A helical binder that lies against a β-strand faces a mixed chemical problem: it must find partners for the polar backbone groups it shields from water while fitting the side chains around them. The target here, a barstar (barnase inhibitor) domain-containing protein from Pseudomonadota, offered such a site, with an aromatic-rich strand bordered by helices and histidine-bearing loops. Every structure and binding outcome described below was computed, not measured.

Target sequence: MSLFKTVPPNVVQSIRAFRVTDLQAEAGRLGQHFLYAYCAEATTKQQVLANIAHAFHFPKHFGKNFDALADCLTDLAHKSGPQPGFIVVIEQLPNTPKFDKEARETLLDVFRDSADFWADKKVAFRVFYSFQ

Starting binder sequence: GLKQLLKDKEEIRAQKDKLAAFLQRLLRSGDTTKYAEARKLYKDFDAKVDDFFDKYSANPKNTPYLWEVINMYSNIYMLFYAYAEQVKAKAAQ

In the starting model, the third helix of this 93-residue minibinder ran along the target strand from H33 to Y38, while its second helix met target H54, H57 and K60. Each candidate carried one mutation and was compared with the template, the best design up to that point.

## Candidate 1: S74N

The mutation S74N, in the binder's third helix, was predicted to be severely damaging. In the template, the serine rested against target F34 and hydrogen-bonded to its backbone. Asparagine can also form such bonds, but its larger amide may not have fitted so close to the strand. The candidate could not be placed reliably on the target, so this remained an inference, and serine was kept.

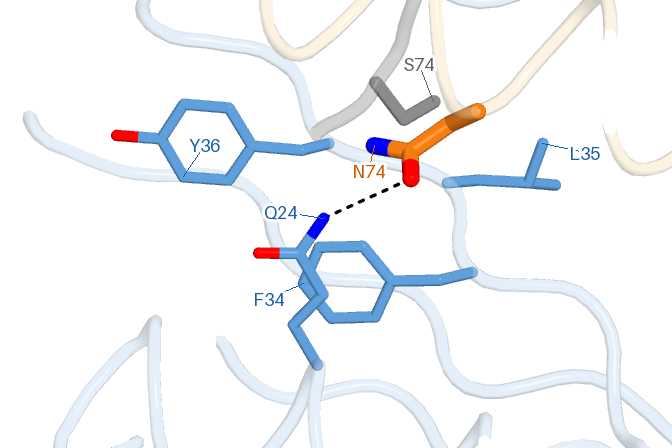
S74N beside target Q24, F34, L35 and Y36, with the old side chain in gray, the new one in orange and target residues in blue. These views use one predicted model apiece and draw its polar contacts as dashes; the text goes by what most predictions agree on, which may be fewer bonds.

## Candidate 2: S74F

With S74F at the same position, the design ranked far lower than the template. The ring touched target F34, L35, Y36 and A55 but could not replace the serine's hydrogen bond. Binder N71 also lost its bond to the F34 backbone, and binder W67 left target L76. New contacts from binder D50 to target K60 and binder M78 to F34 did not compensate, suggesting that bulk disturbed the polar fit along the strand.

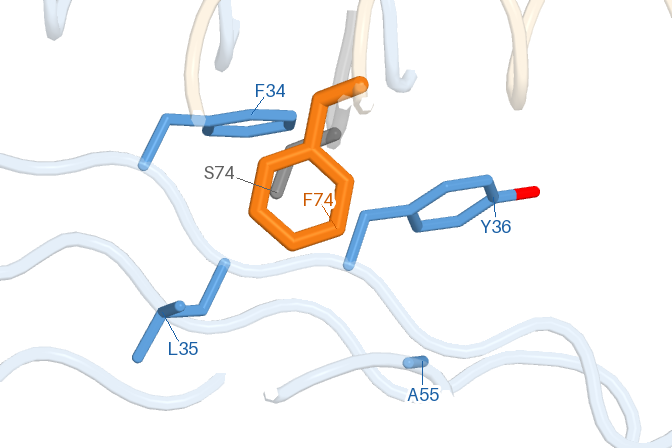
S74F among target F34, L35, Y36 and A55.

## Candidate 3: Y73F

Y73F, which removed a hydroxyl from the neighboring binder residue, was predicted to stabilize the complex. Either ring lay against target A55 and H57, and the only added contact was between binder M78 and target F34. A small adjustment in packing may have helped, although the contacts at position 73 itself did not explain the gain. This candidate became the template.

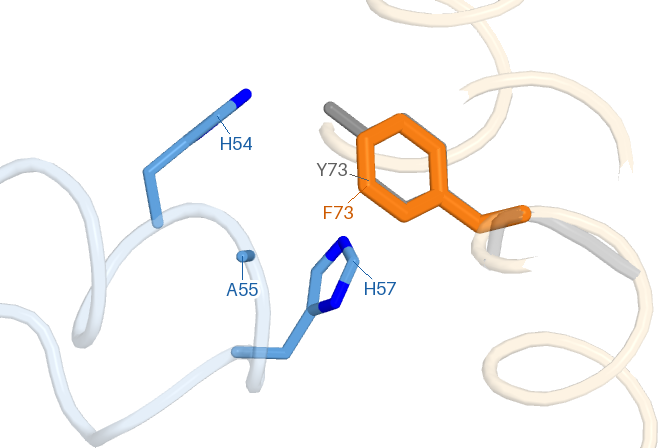
Y73F with target H54, A55 and H57.

## Candidate 4: S74I

The candidate carrying S74I was predicted to bind far worse and was set aside. Isoleucine has no hydroxyl to offer the backbone of target F34, and it branches close to the helix. No dependable model of the complex emerged, but the result fitted the idea that this position had little room for anything larger than serine, whether polar or nonpolar.

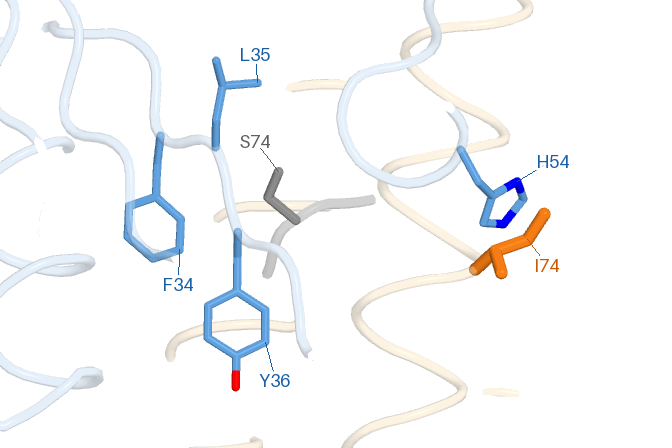
S74I laid onto the template's pose, with target F34, L35, Y36 and H54.

## Candidate 5: E85M

Toward the end of the third helix, E85M was predicted to destabilize the complex greatly. Glutamate had lain against target Y38 and hydrogen-bonded to it, whereas methionine found no lasting partner. The binder shifted, losing the salt bridge from its D54 to target K60 and the contacts of its M78 with target Q24 and F34. The interaction with Y38 may therefore have helped hold the helix in place, and glutamate stayed.

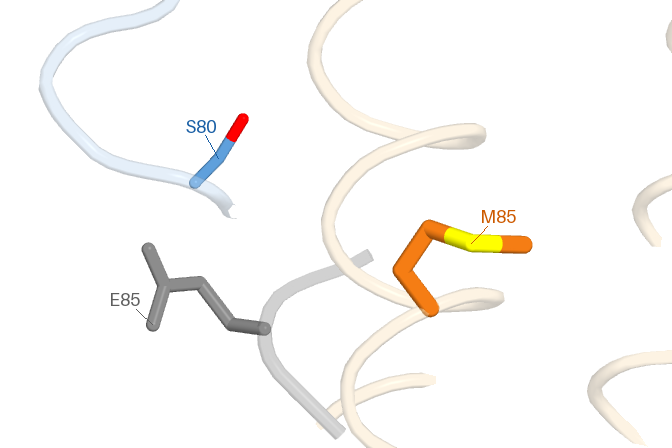
E85M near target S80, with the template laid onto the candidate's pose.

## Candidate 6: W67F

W67F, early in the third helix, ranked lower and was not adopted. Tryptophan had nestled among target H33, L35, L76 and F86 and hydrogen-bonded to the L76 backbone. Phenylalanine met target Y36 instead, while binder N71 lost its bond to the target backbone and binder M78 lost some packing. The smaller ring, which has no hydrogen-bond donor, apparently could not anchor this region as the indole did.

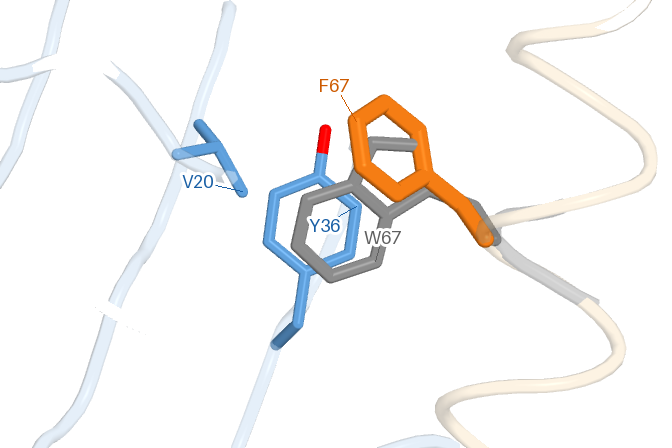
W67F with target V20 and Y36, the template superimposed on the candidate's pose.

## Candidate 7: N75F

Replacing an amide with a ring in the third helix, N75F was predicted to be advantageous. Asparagine had only grazed Q24, on a target helix, whereas phenylalanine packed against it. Although glutamine is polar, its methylene groups and flat amide offer a surface that a ring can cover, which plausibly accounted for the gain. The mutation joined Y73F in the template.

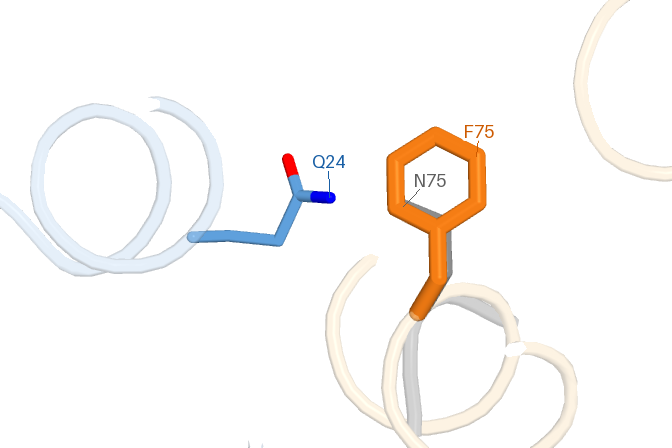
N75F beside target Q24.

## Candidate 8: F53S

In the second helix, F53S produced a candidate that ranked far lower. Phenylalanine had leaned on H57 in a target loop, and serine made no persistent contact with the target. Losing that packing probably mattered, and the large ring may also have supported the binder's own helical bundle. The template retained F53.

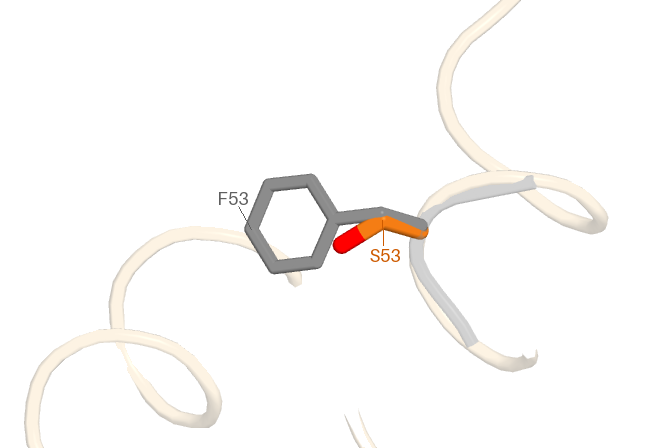
F53S, with the template laid onto the candidate's pose.

## Candidate 9: I70Q

I70Q placed a polar residue in the third helix, and the candidate was predicted to bind better. Isoleucine had simply touched target H57. Glutamine hydrogen-bonded to H57 and to the backbone of target A55, and also packed against target L35 and F56. Its longer, flexible side chain seemed to reach partners that repaid the cost of removing an amide from water. It was carried forward with F73 and F75.

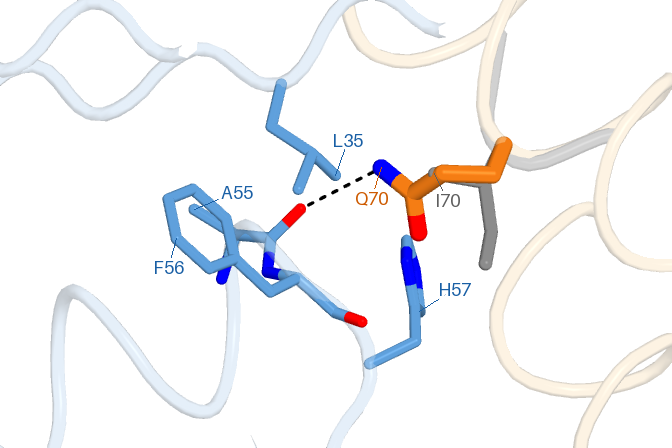
I70Q among target L35, A55, F56 and H57.

## Candidate 10: E85R

The charge reversal E85R was predicted to be tolerated, without a clear gain, so glutamate remained. Arginine gave up the hydrogen bond to target Y38 but still lay against its ring, and it formed a salt bridge with target E91. Set beside the methionine result, this suggested that a long polar side chain staying in touch with Y38 mattered more than the sign of its charge.

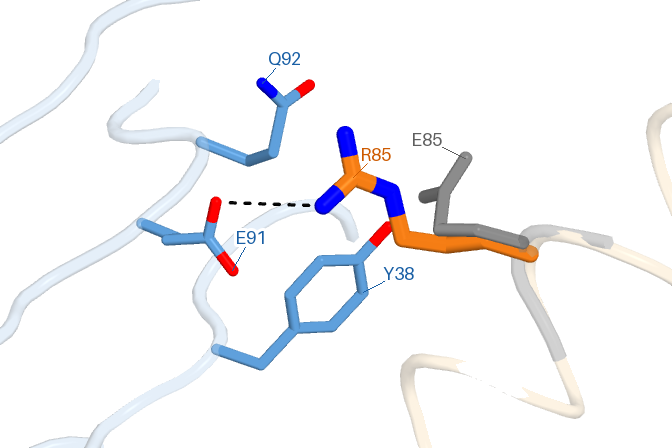
E85R with target Y38, E91 and Q92.

## Candidate 11: Y81F

One helical turn earlier, Y81F left the ranking about the same and was not retained. Both rings rested on target Y38, implying that the hydroxyl contributed little. Binder S74 lost a contact that it made with target L35 in the template, at no evident cost.

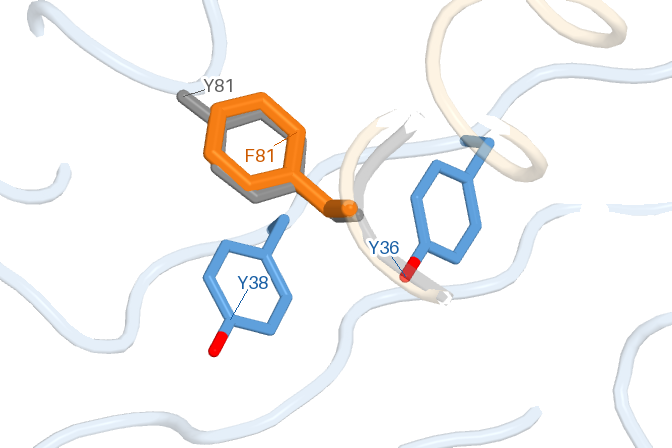
Y81F beside target Y36 and Y38.

## Candidate 12: F75H

With F75H, the binder was predicted to bind about as well as the template, which kept phenylalanine. Histidine preserved the packing against target Q24 and added a hydrogen bond to it. That bond may have done little more than replace interactions with water, leaving the ring contact as the useful feature.

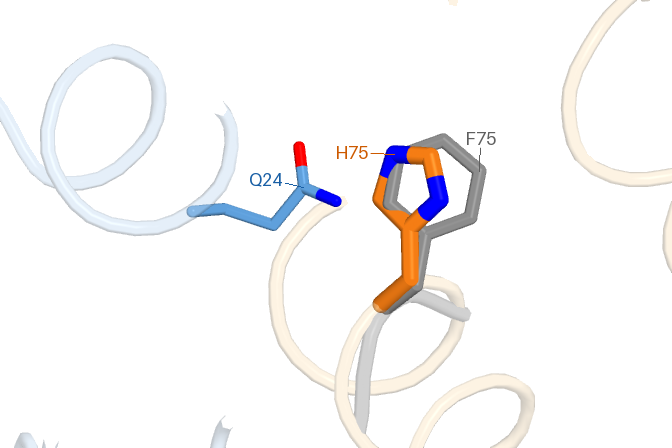
F75H next to target Q24.

## Candidate 13: D46E

Lengthening an acidic side chain in the second helix through D46E was predicted to be neutral. Aspartate had hydrogen-bonded to H54 on a target helix, and glutamate packed against that histidine instead. Either the two interactions were of similar value or neither counted for much. Aspartate stayed in the template.

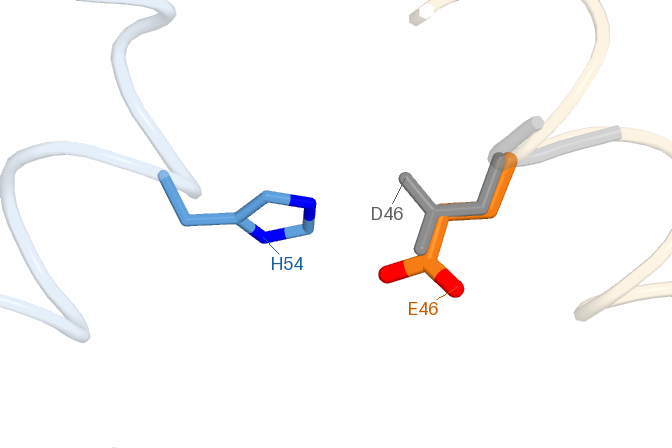
D46E beside target H54.

## Candidate 14: F73Y

F73Y restored the original tyrosine, and the candidate ranked about level with the template. The ring still met target A55 and H57, and binder D50 gained a salt bridge to target K60. The earlier advantage of phenylalanine thus appeared to depend on its surroundings, which now included binder Q70 and F75, though the contacts did not establish why. F73 was kept.

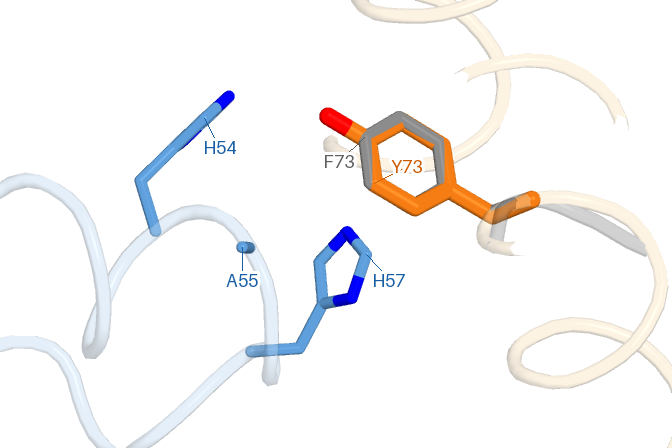
F73Y with target H54, A55 and H57.

## Candidate 15: D50N

D50N removed a charge from the second helix and was predicted neither to stabilize nor to destabilize the complex appreciably. Aspartate had been at the limit of contact with target H54 and H57, while asparagine hydrogen-bonded to H57. Competition from water may have offset this peripheral bond, and the template was unchanged.

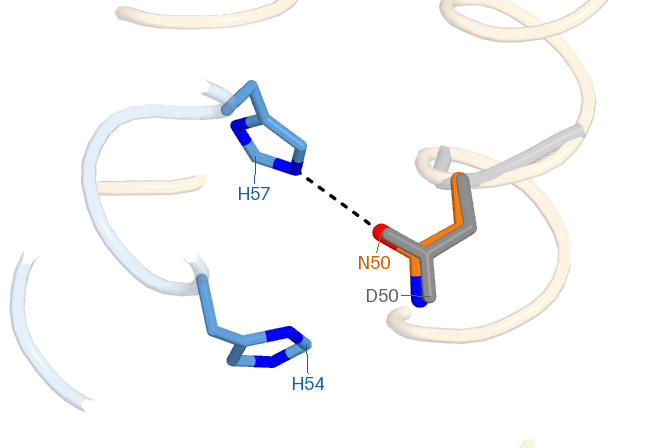
D50N near target H54 and H57.

## Candidate 16: F75Y

Adding a hydroxyl through F75Y made no clear difference to the ranking, and phenylalanine remained. Tyrosine covered target Q24 as phenylalanine had. The similar standing of phenylalanine, histidine and tyrosine supported the inference that this position benefited from a ring, largely regardless of its polarity.

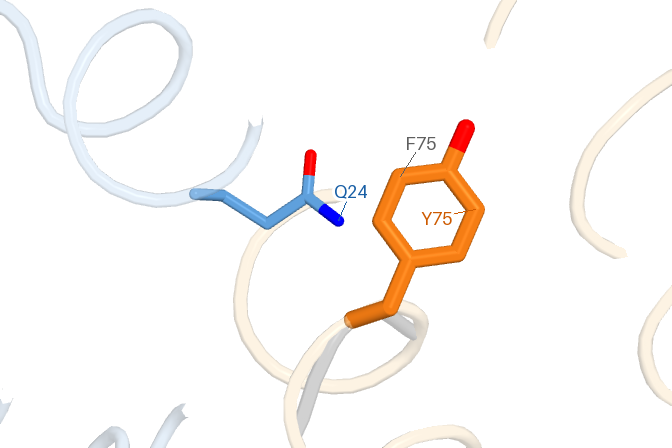
F75Y beside target Q24.

## Candidate 17: D46G

D46G removed a second-helix side chain altogether and was predicted to be tolerated, with no advantage over the template. The hydrogen bond to target H54 disappeared, and glycine made no stable contact in its place. Together with D46E, this suggested that the bond was dispensable. The mutation was not carried forward.

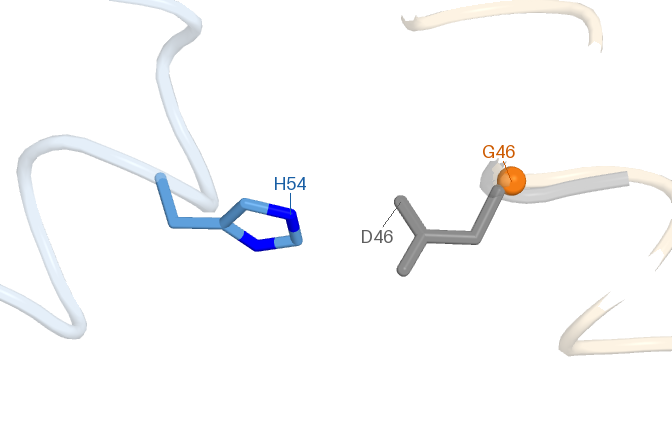
D46G with target H54.

## The final design and the preferences of the site

The best design combined I70Q, Y73F and N75F. It ranked far higher than the starting binder, and its interface was predicted with confidence.

Final binder sequence: GLKQLLKDKEEIRAQKDKLAAFLQRLLRSGDTTKYAEARKLYKDFDAKVDDFFDKYSANPKNTPYLWEVQNMFSFIYMLFYAYAEQVKAKAAQ

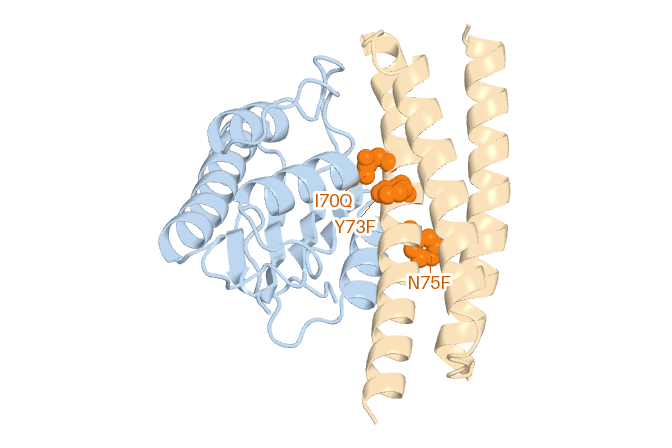
The whole final complex, with the target in pale blue, the binder in pale orange and the side chains that differ from the start as orange spheres.

The predictions favored a helix held close to the target strand, with a small serine at binder position 74 bonding to the backbone of target F34. Binder N71 and Y77 also bonded to the strand backbone, and binder M78 packed between the strand and a target helix, although these three were never varied. Around this center, the preferred binder residues were tryptophan at 67, glutamine at 70 to reach target A55 and H57, phenylalanine at 53 against H57, and an aromatic ring at 75 over target Q24.

Binder positions 73 and 81 accepted phenylalanine or tyrosine in the final background, and position 85 accepted glutamate or arginine against target Y38. Positions 46 and 50 were insensitive to the changes tried, and extra hydrogen bonds from 50 or 75 brought no predicted benefit. The changes to avoid, according to the models, were larger side chains at 74, phenylalanine in place of W67, serine in place of F53, and methionine at 85.